# Side-chain substitutions in a minibinder for a LysR family protein

The target is a regulatory helix-turn-helix LysR family protein from Alphaproteobacteria.

Target sequence: MRDINIKAIEYFESVARLGSVTKSAEELGVSPSAVSQQIRHLETQFGVKLFRREKRRLTLTQDGEILFQTAAQAFGALRNVRSAITRQRDLRNLIIRVSPSFGVRWLGPRIAGFLADNAEWNIRIDARAGKTVA

Starting minibinder: SKLPENIPVNFKSDEMKEDFNKALNTPIDIVEYYVENGLSKKDLRKEWLKQARKLSIKFYKKHGDLISAIQQYAFFEKLLSYLVPD

Computed backbone of the complex, before any changes:
């Protein structure tokens, strides 16, 4: 059994969503001919047309609509997950403000231990008052 | 492969993160007081956990997110084990 060609389906989803091979090529970082080639490959693999030409418009066939429903949902979800992951890493930077002596002598070594085991977090220890050096 | 063993804390807004960060300073101030005055580790652990519960309830009341409030408590509990190990 052969796996579905995910790359070709990604290119198809982009073209169907944007309505333009040129815009899809820009989004995907490839040439317009590479996009068209992957679409043709996908259509050959499935034995169906996924797009039709109506005058100057590129529209989905019924089979294209079936594929697009699933592909749009899947690739949309993946785009959203990457954004969510990146945002959480940015938000996991915490600041604690304490007296300089407590921060350096007591808290710092213990926070370092925590961060060694919980690397997705970053905790900075800043001076609470009158501190001129971080 | 396995997921990280940490209890994740997911912030749904900048306000939620700011409240979490601000809440962390309350028990840290208590730790500073106990350490500076030579007070017992047992009493410090007890007071930390008391404050962590109060802060978790406050966080839930403000943001309406039970999972995030439980995650905040779990984060504070885990941090305590590094600050004041048994």
């Amino acid at each position: 059994m052969r796996d579905i060609n995910i790359k070709a389906i990604e290119y198809f989803e982009s073209v169907a969503r944007l309505g333009s091979v040129t815009k899809s090529a820009e989004e995907l970082g490839v040439s317009p001919s590479a996009v068209s080639q992957q679409i043709r490959h996908l259509e050959t693999q499935f034995g169906v047309k996924l797009f039709r030409r109506e005058k100057r418009r590129l529209t989905l066939t019924q089979d294209g609509e079936i594929l697009f429903q699933t592909a749009a949902q899947a690739f949309g979800a993946l785009r959203n997950v990457r954004s969510a992951i990146t945002r959480q890493r940015d938000l996991r930077n915490l600041i604690i403000r304490v007296s300089p002596s407590f921060g350096v002598r007591w808290l710092g070594p213990r926070i370092a231990g925590f961060l060694a085991d919980n690397a997705e977090w970053n905790i900075r220890i800043d001076a609470r008052a009158g501190k001129t050096v971080a | 492969s396995k997921l990280p063993e940490n209890i994740p804390v997911n912030f749904k807004s900048d306000e939620m993160k700011e409240d979490f960060n601000k809440a962390l300073n309350t028990p840290i101030d208590i730790v500073e007081y106990y350490v500076e005055n030579g007070l017992s580790k047992k009493d410090l652990r007890k007071e930390w956990l008391k404050q962590a519960r109060k802060l978790s309830i406050k966080f839930y009341k403000k943001h309406g997110d039970l999972i995030s409030a439980i995650q905040q408590y779990a984060f504070f509990e885990k941090l305590l084990s590094y600050l004041v190990p048994d």

All structures and binding effects here are computed estimates, and none has been tested by experiment.

## Trial 1

The binder receives arginine in place of Leu24 and aspartate in place of Glu32. Leu24 rests against the target's Ile96, while Glu32 hydrogen-bonds to its Ser99, touches Phe102 and forms a salt bridge with Arg128.

The variant is predicted to bind far worse than the starting design, which remains the running best. No reliable binding pose emerges. Arginine may bury a charge against a hydrocarbon side chain, and aspartate may be too short to reach glutamate's partners.

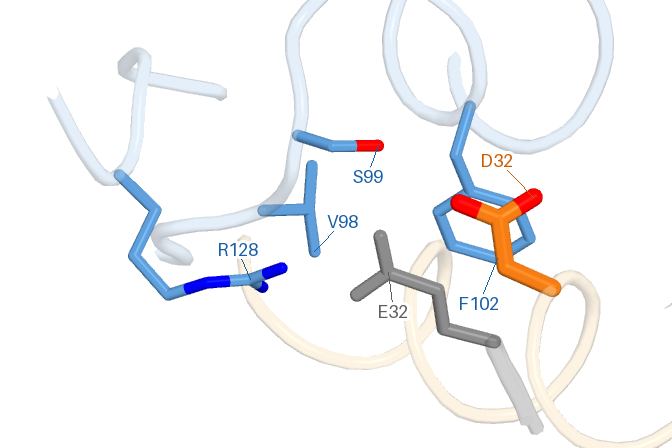
Aspartate in place of Glu32, overlaid on the earlier pose near the target's Ser99, Phe102 and Arg128, with the old side chain gray, the new one orange and target residues blue. The close-ups each come from a single predicted structure, whose polar contacts are dashed; a bond that most other predictions lack is treated as absent in the text.

## Trial 2

This trial puts tyrosine in place of Glu32, the binder's link to the target's Ser99 and Arg128, and leucine in place of Phe75, which lies against the target's Leu94, Phe114 and Trp121.

Predicted affinity falls sharply, and the complex cannot be modeled with confidence. Tyrosine cannot form a salt bridge, and leucine offers less surface than an aromatic ring; either could be responsible.

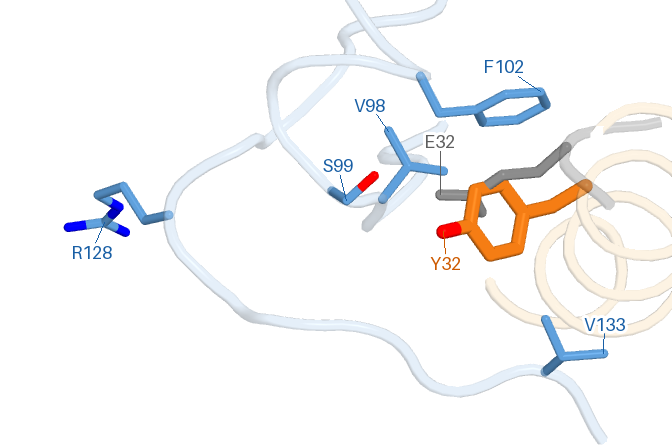
Tyrosine in place of Glu32, near the target's Ser99, Phe102 and Arg128.

## Trial 3

The substitutions are glutamate in place of Phe20, which contacts the target's Leu94 and Trp121, and glutamine in place of Glu32, the partner of its Ser99 and Arg128.

The design ranks far lower and has no dependable pose. A carboxylate probably suits the hydrophobic patch poorly. Glutamine keeps glutamate's length without its charge, but its effect cannot be separated here.

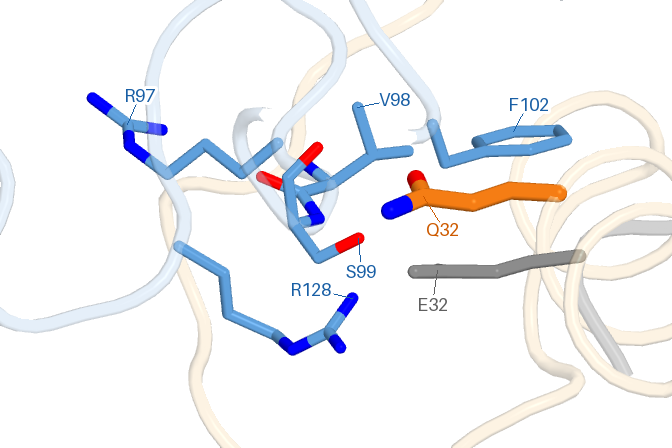
Glutamine in place of Glu32, overlaid on the earlier pose beside the target's Ser99, Phe102 and Arg128.

## Trial 4

The only substitution is tyrosine in place of Phe75, whose ring meets the target's Leu94, Phe114 and Trp121.

One added hydroxyl makes predicted affinity fall steeply and leaves the binder's placement uncertain. A plausible reason is that the hydroxyl sheds water on entering these nonpolar surroundings and finds no hydrogen-bond partner in return.

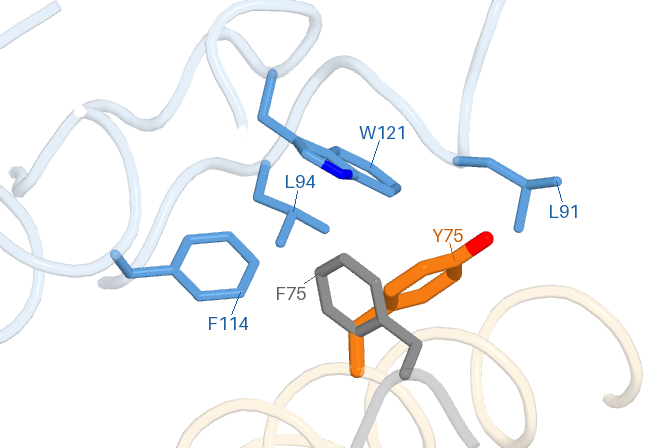
Tyrosine in place of Phe75, among the target's Leu91, Leu94, Phe114 and Trp121.

## Trial 5

Next come tyrosine in place of Phe11 and leucine in place of Asn21. Phe11, in a binder loop, touches the target's Leu91 and Trp121, and its backbone hydrogen-bonds to Gln88. Asn21 touches the target's Leu94 and hydrogen-bonds to the backbone of Ile95.

This pair is predicted to bind much worse, with no trustworthy pose. Leucine's side chain cannot hydrogen-bond to the edge of a target strand, and tyrosine may bring an unwelcome hydroxyl.

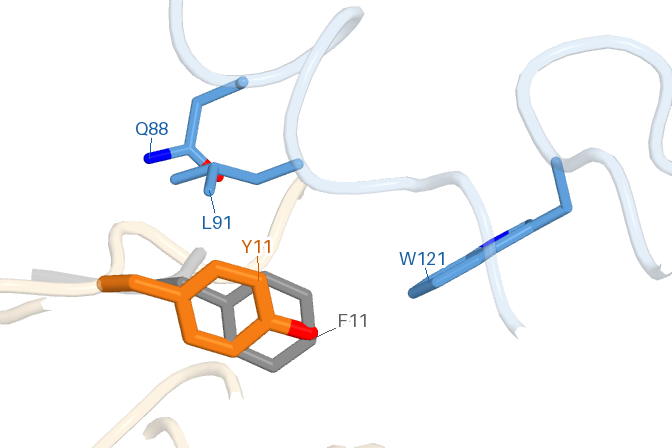
Tyrosine in place of Phe11, overlaid on the earlier pose near the target's Gln88, Leu91 and Trp121.

## Trial 6

The same binder loop takes arginine in place of Pro8 and serine in place of Asn10. Pro8 only grazes the target's Arg92, whereas Asn10 hydrogen-bonds to it.

The variant ranks far below the running best, and its pose is unresolved. The shorter serine may miss Arg92, but without reliable contacts the cause remains open.

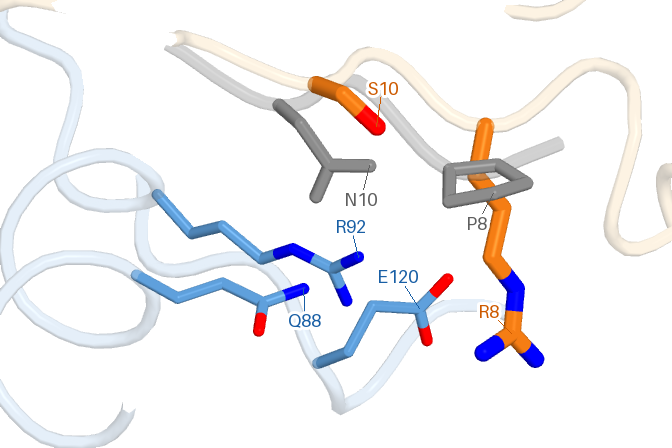
Arginine in place of Pro8 and serine in place of Asn10, near the target's Gln88, Arg92 and Glu120.

## Trial 7

Aspartate in place of Glu32, the contact for the target's Ser99 and Arg128, now accompanies phenylalanine in place of Tyr82. Tyr82 lies along the target's Gly113, Phe114 and Asp117, and hydrogen-bonds to that aspartate.

Predicted affinity falls a long way, and no convincing complex forms. Phenylalanine lacks the hydroxyl needed for the bond to Asp117, so polar contacts may suffer at both sites.

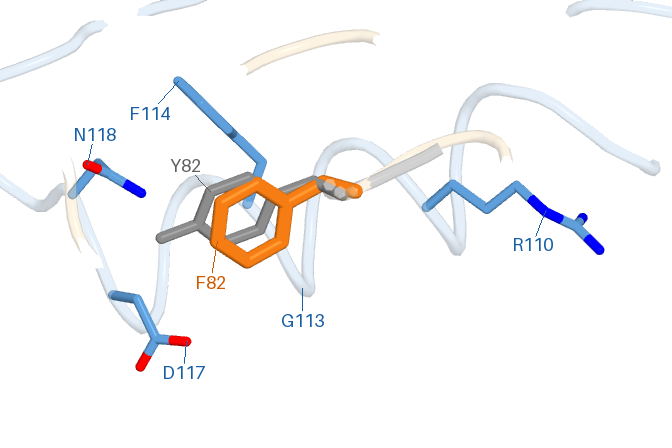
Phenylalanine in place of Tyr82, beside the target's Gly113, Phe114 and Asp117.

## Trial 8

This variant has methionine in place of Lys17 and glutamine in place of Leu83. Lys17 touches the target's Leu91 and hydrogen-bonds to the backbone of Asn93. Leu83 leans on the target's Trp106, and its backbone hydrogen-bonds to Arg110.

It ranks much lower, without a credible pose. Glutamine may be too polar for the face of Trp106, although methionine's share in the loss is unknown.

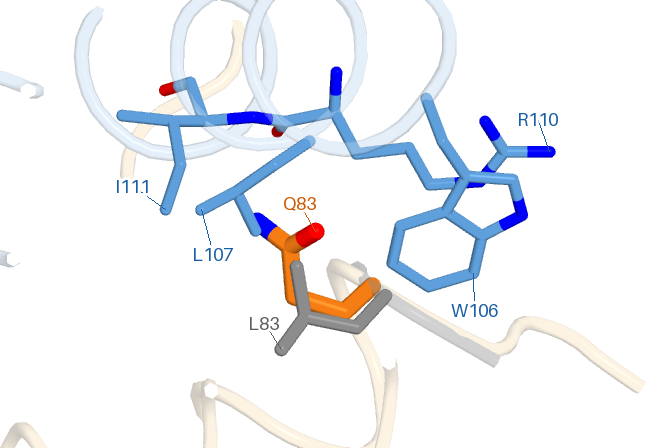
Glutamine in place of Leu83, overlaid on the earlier pose near the target's Trp106, Leu107 and Arg110.

## Trial 9

The binder gets isoleucine in place of Glu36, which brushes the target's Ser99 and Phe102, and valine in place of Leu79, which contacts its Phe114.

Binding is predicted to be far worse, and the pose is unreliable. Valine may fall short of Phe114. Both new residues also branch at the beta carbon, which could destabilize their helices.

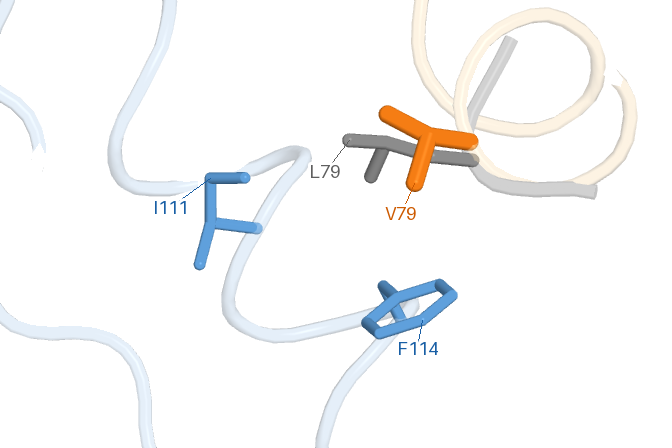
Valine in place of Leu79, overlaid on the earlier pose beside the target's Ile111 and Phe114.

## Trial 10

Here the binder carries asparagine in place of Asp29 and lysine in place of Glu32. Asp29 makes glancing contact with the target's Arg97 and Arg128, and Glu32 pairs with Arg128.

The design ranks far lower and yields no settled pose, so the starting design is still the running best. Removing one negative charge and reversing another probably turns attraction to these arginines into repulsion.

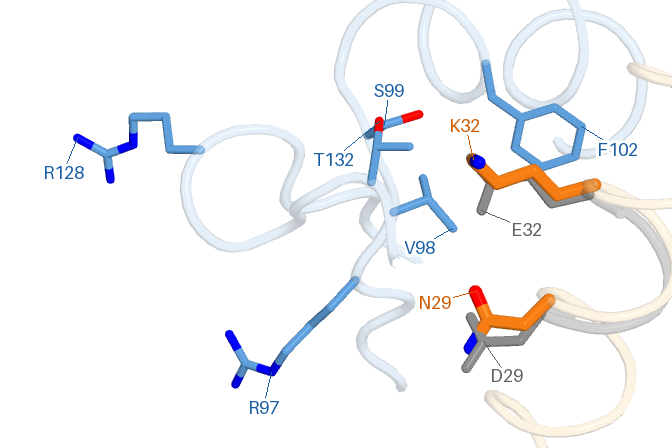
Asparagine in place of Asp29 and lysine in place of Glu32, near the target's Arg97, Ser99 and Arg128.

## Trial 11

The substitutions are isoleucine in place of Val9 and phenylalanine in place of Lys17. Val9 touches the target's Trp121 and makes a backbone hydrogen bond to Arg92. Lys17 meets the target's Leu91 and the Asn93 backbone.

Predicted affinity rises, and this becomes the running best. Ile9 keeps valine's contacts, while Phe17 sits against the target's Leu91 and Leu94. Hydrogen bonds from binder positions 17 and 10, to Asn93 and Arg92 respectively, disappear. Added hydrophobic contact may outweigh those losses, though neither substitution can be credited alone.

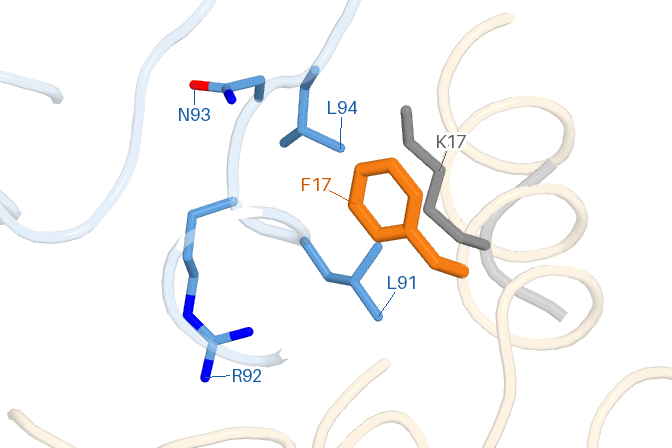
Phenylalanine in place of Lys17, beside the target's Leu91, Asn93 and Leu94.

## Trial 12

With Ile9 and Phe17 retained, the binder takes tryptophan in place of Val31, which touches the target's Phe102 and Trp106.

The variant is predicted to bind worse and is dropped. Trp31 contacts only Trp106, and the pose shifts. The binder's loop gains contacts with the target's Ser83 and Asp90 but loses those with Gln88, Leu91 and Arg92. The indole is probably too bulky for the space valine fills.

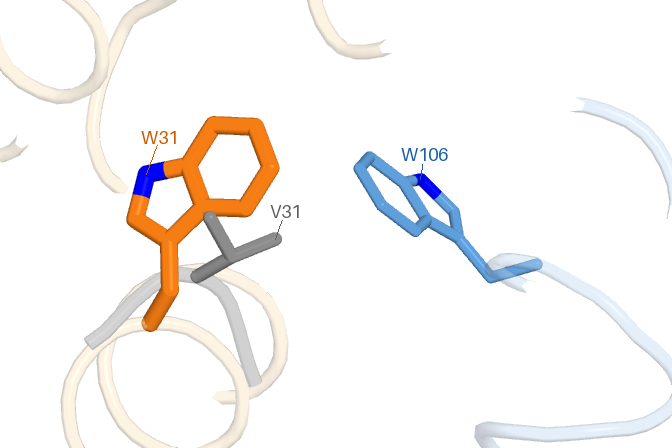
Tryptophan in place of Val31, beside the target's Trp106, with the old binder overlaid on the new pose.

## Trial 13

This trial tests tyrosine in place of Phe17, the binder ring lying against the target's Leu91 and Leu94.

It ranks lower, so Phe17 stays. Tyr17 touches the target's Arg92 and Leu94 and hydrogen-bonds to the Asn93 backbone. However, the binder moves, leaving Leu91 and losing its loop's backbone bonds to Gln88 and Arg92. Satisfying the hydroxyl may require a less favorable overall fit.

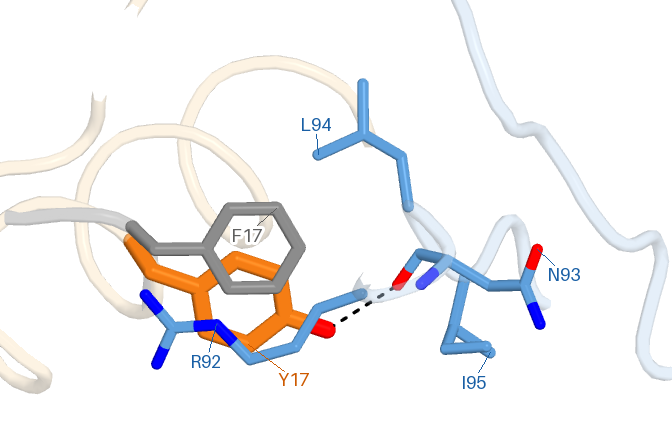
Tyrosine in place of Phe17, near the target's Arg92, Asn93 and Leu94, with the old binder overlaid on the new pose.

## Trial 14

The binder receives aspartate in place of Leu24, which meets the target's Ile96, and methionine in place of Phe75, the neighbor of its Phe114 and Trp121.

Predicted affinity falls heavily, no pose is well supported, and the running best stands. Like arginine earlier, aspartate brings charge to a hydrophobic contact, while flexible methionine may substitute poorly for a flat ring.

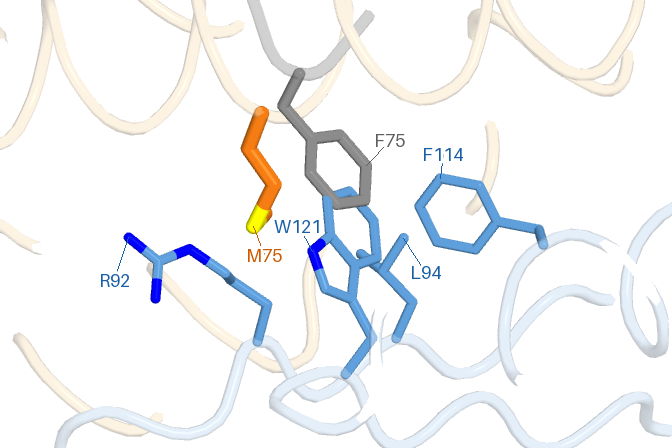
Methionine in place of Phe75, near the target's Leu94, Phe114 and Trp121.

## Trial 15

The single substitution is leucine in place of Pro27, a residue in the binder's first helix with no consistent target contact.

The design is predicted to bind better and becomes the running best. Leu27 makes no steady contact either. Elsewhere, the binder's Asp14 gains a salt bridge to the target's Arg92, and Phe17 gains contact with Arg92 and Asn93. The loop loses its backbone bonds to Gln88 and Arg92 and its contact with Leu91.

Trial 13 loses these loop contacts too, so they alone cannot explain either outcome. Proline lacks the backbone NH that a helix needs, and leucine may therefore help indirectly by making the helix more regular.

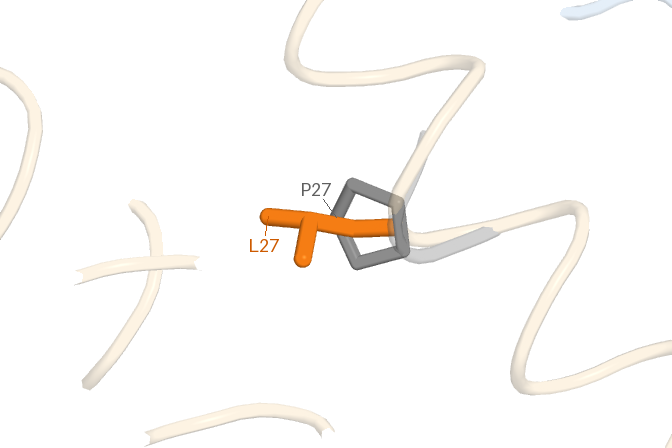
Leucine in place of Pro27, with no target residue close enough to be drawn.

## Trial 16

To Ile9, Phe17 and Leu27, this trial adds lysine in place of Pro8 and tryptophan in place of Phe75. At this stage Pro8 skims the target's Arg87, and Phe75 contacts its Phe114 and Trp121.

The variant ranks higher, and both substitutions are kept. Trp75 reaches the target's Leu94 and Ile123 as well as Phe114 and Trp121. Lys8 sits near the like-charged Arg87, which suggests no benefit. Tryptophan's broad ring system, which lacks tyrosine's projecting hydroxyl, is the likelier source of the gain, but it is not tested alone.

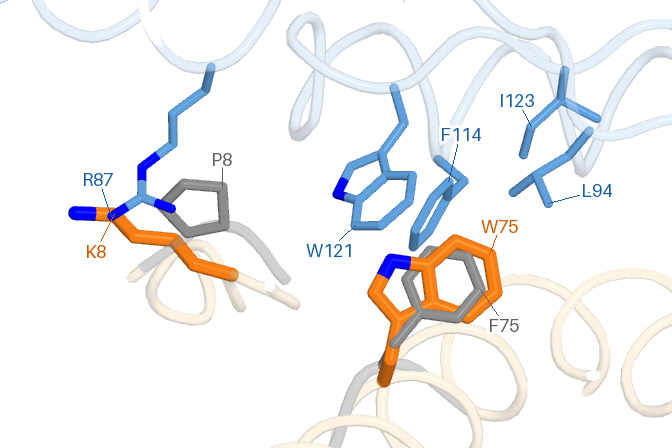
Tryptophan in place of Phe75 and lysine in place of Pro8, with the target's Arg87, Leu94, Phe114, Trp121 and Ile123.

## What the target wants from a binder

The overall best design carries Lys8, Ile9, Phe17, Leu27 and Trp75. It ranks far higher than the start, and its interface is modeled with confidence.

Final minibinder: SKLPENIKINFKSDEMFEDFNKALNTLIDIVEYYVENGLSKKDLRKEWLKQARKLSIKFYKKHGDLISAIQQYAWFEKLLSYLVPD

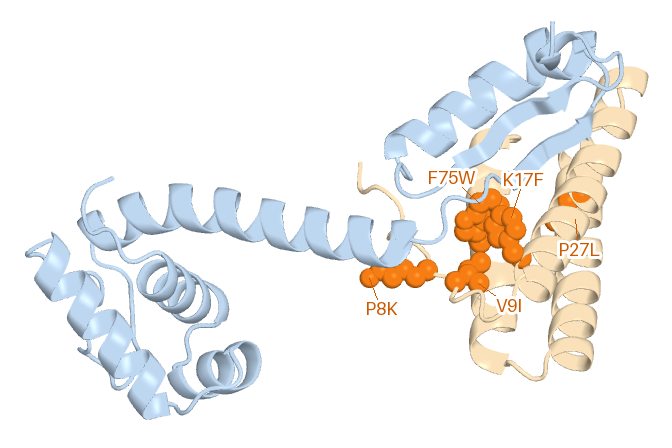
The whole final complex, with the target pale blue, the binder pale orange and the side chains that differ from the start as orange spheres.

The predictions favor broad hydrophobic coverage of the target's Leu94, Phe114 and Trp121, supplied by the binder's Ile9, Phe11, Phe17, Phe20, Trp75 and Leu79. Positions 17 and 75 do best with aromatic side chains lacking a hydroxyl. The binder's Leu24 and Ile28 cover the target's Ile96, while Val31 and Val35 fit against Phe102 and Trp106, and Leu83 also meets Trp106. Leucine is preferred to proline at binder position 27, probably for the helix's sake.

The favored design also keeps polar side chains that reach specific partners: the binder's Asn21 and Asn25 to the target's strand backbone at Ile95 and Arg97, Glu32 and Glu36 to Ser99, Asp14 to Arg92, Lys78 to Asn118, and Tyr82 to Asp117.

Single substitutions argue most directly against tyrosine at binder positions 17 and 75 and a bulky ring at 31. The predictions also discourage charge at 20 or 24, smaller nonaromatic residues at 75, and replacing Glu32, though that evidence comes only from paired substitutions.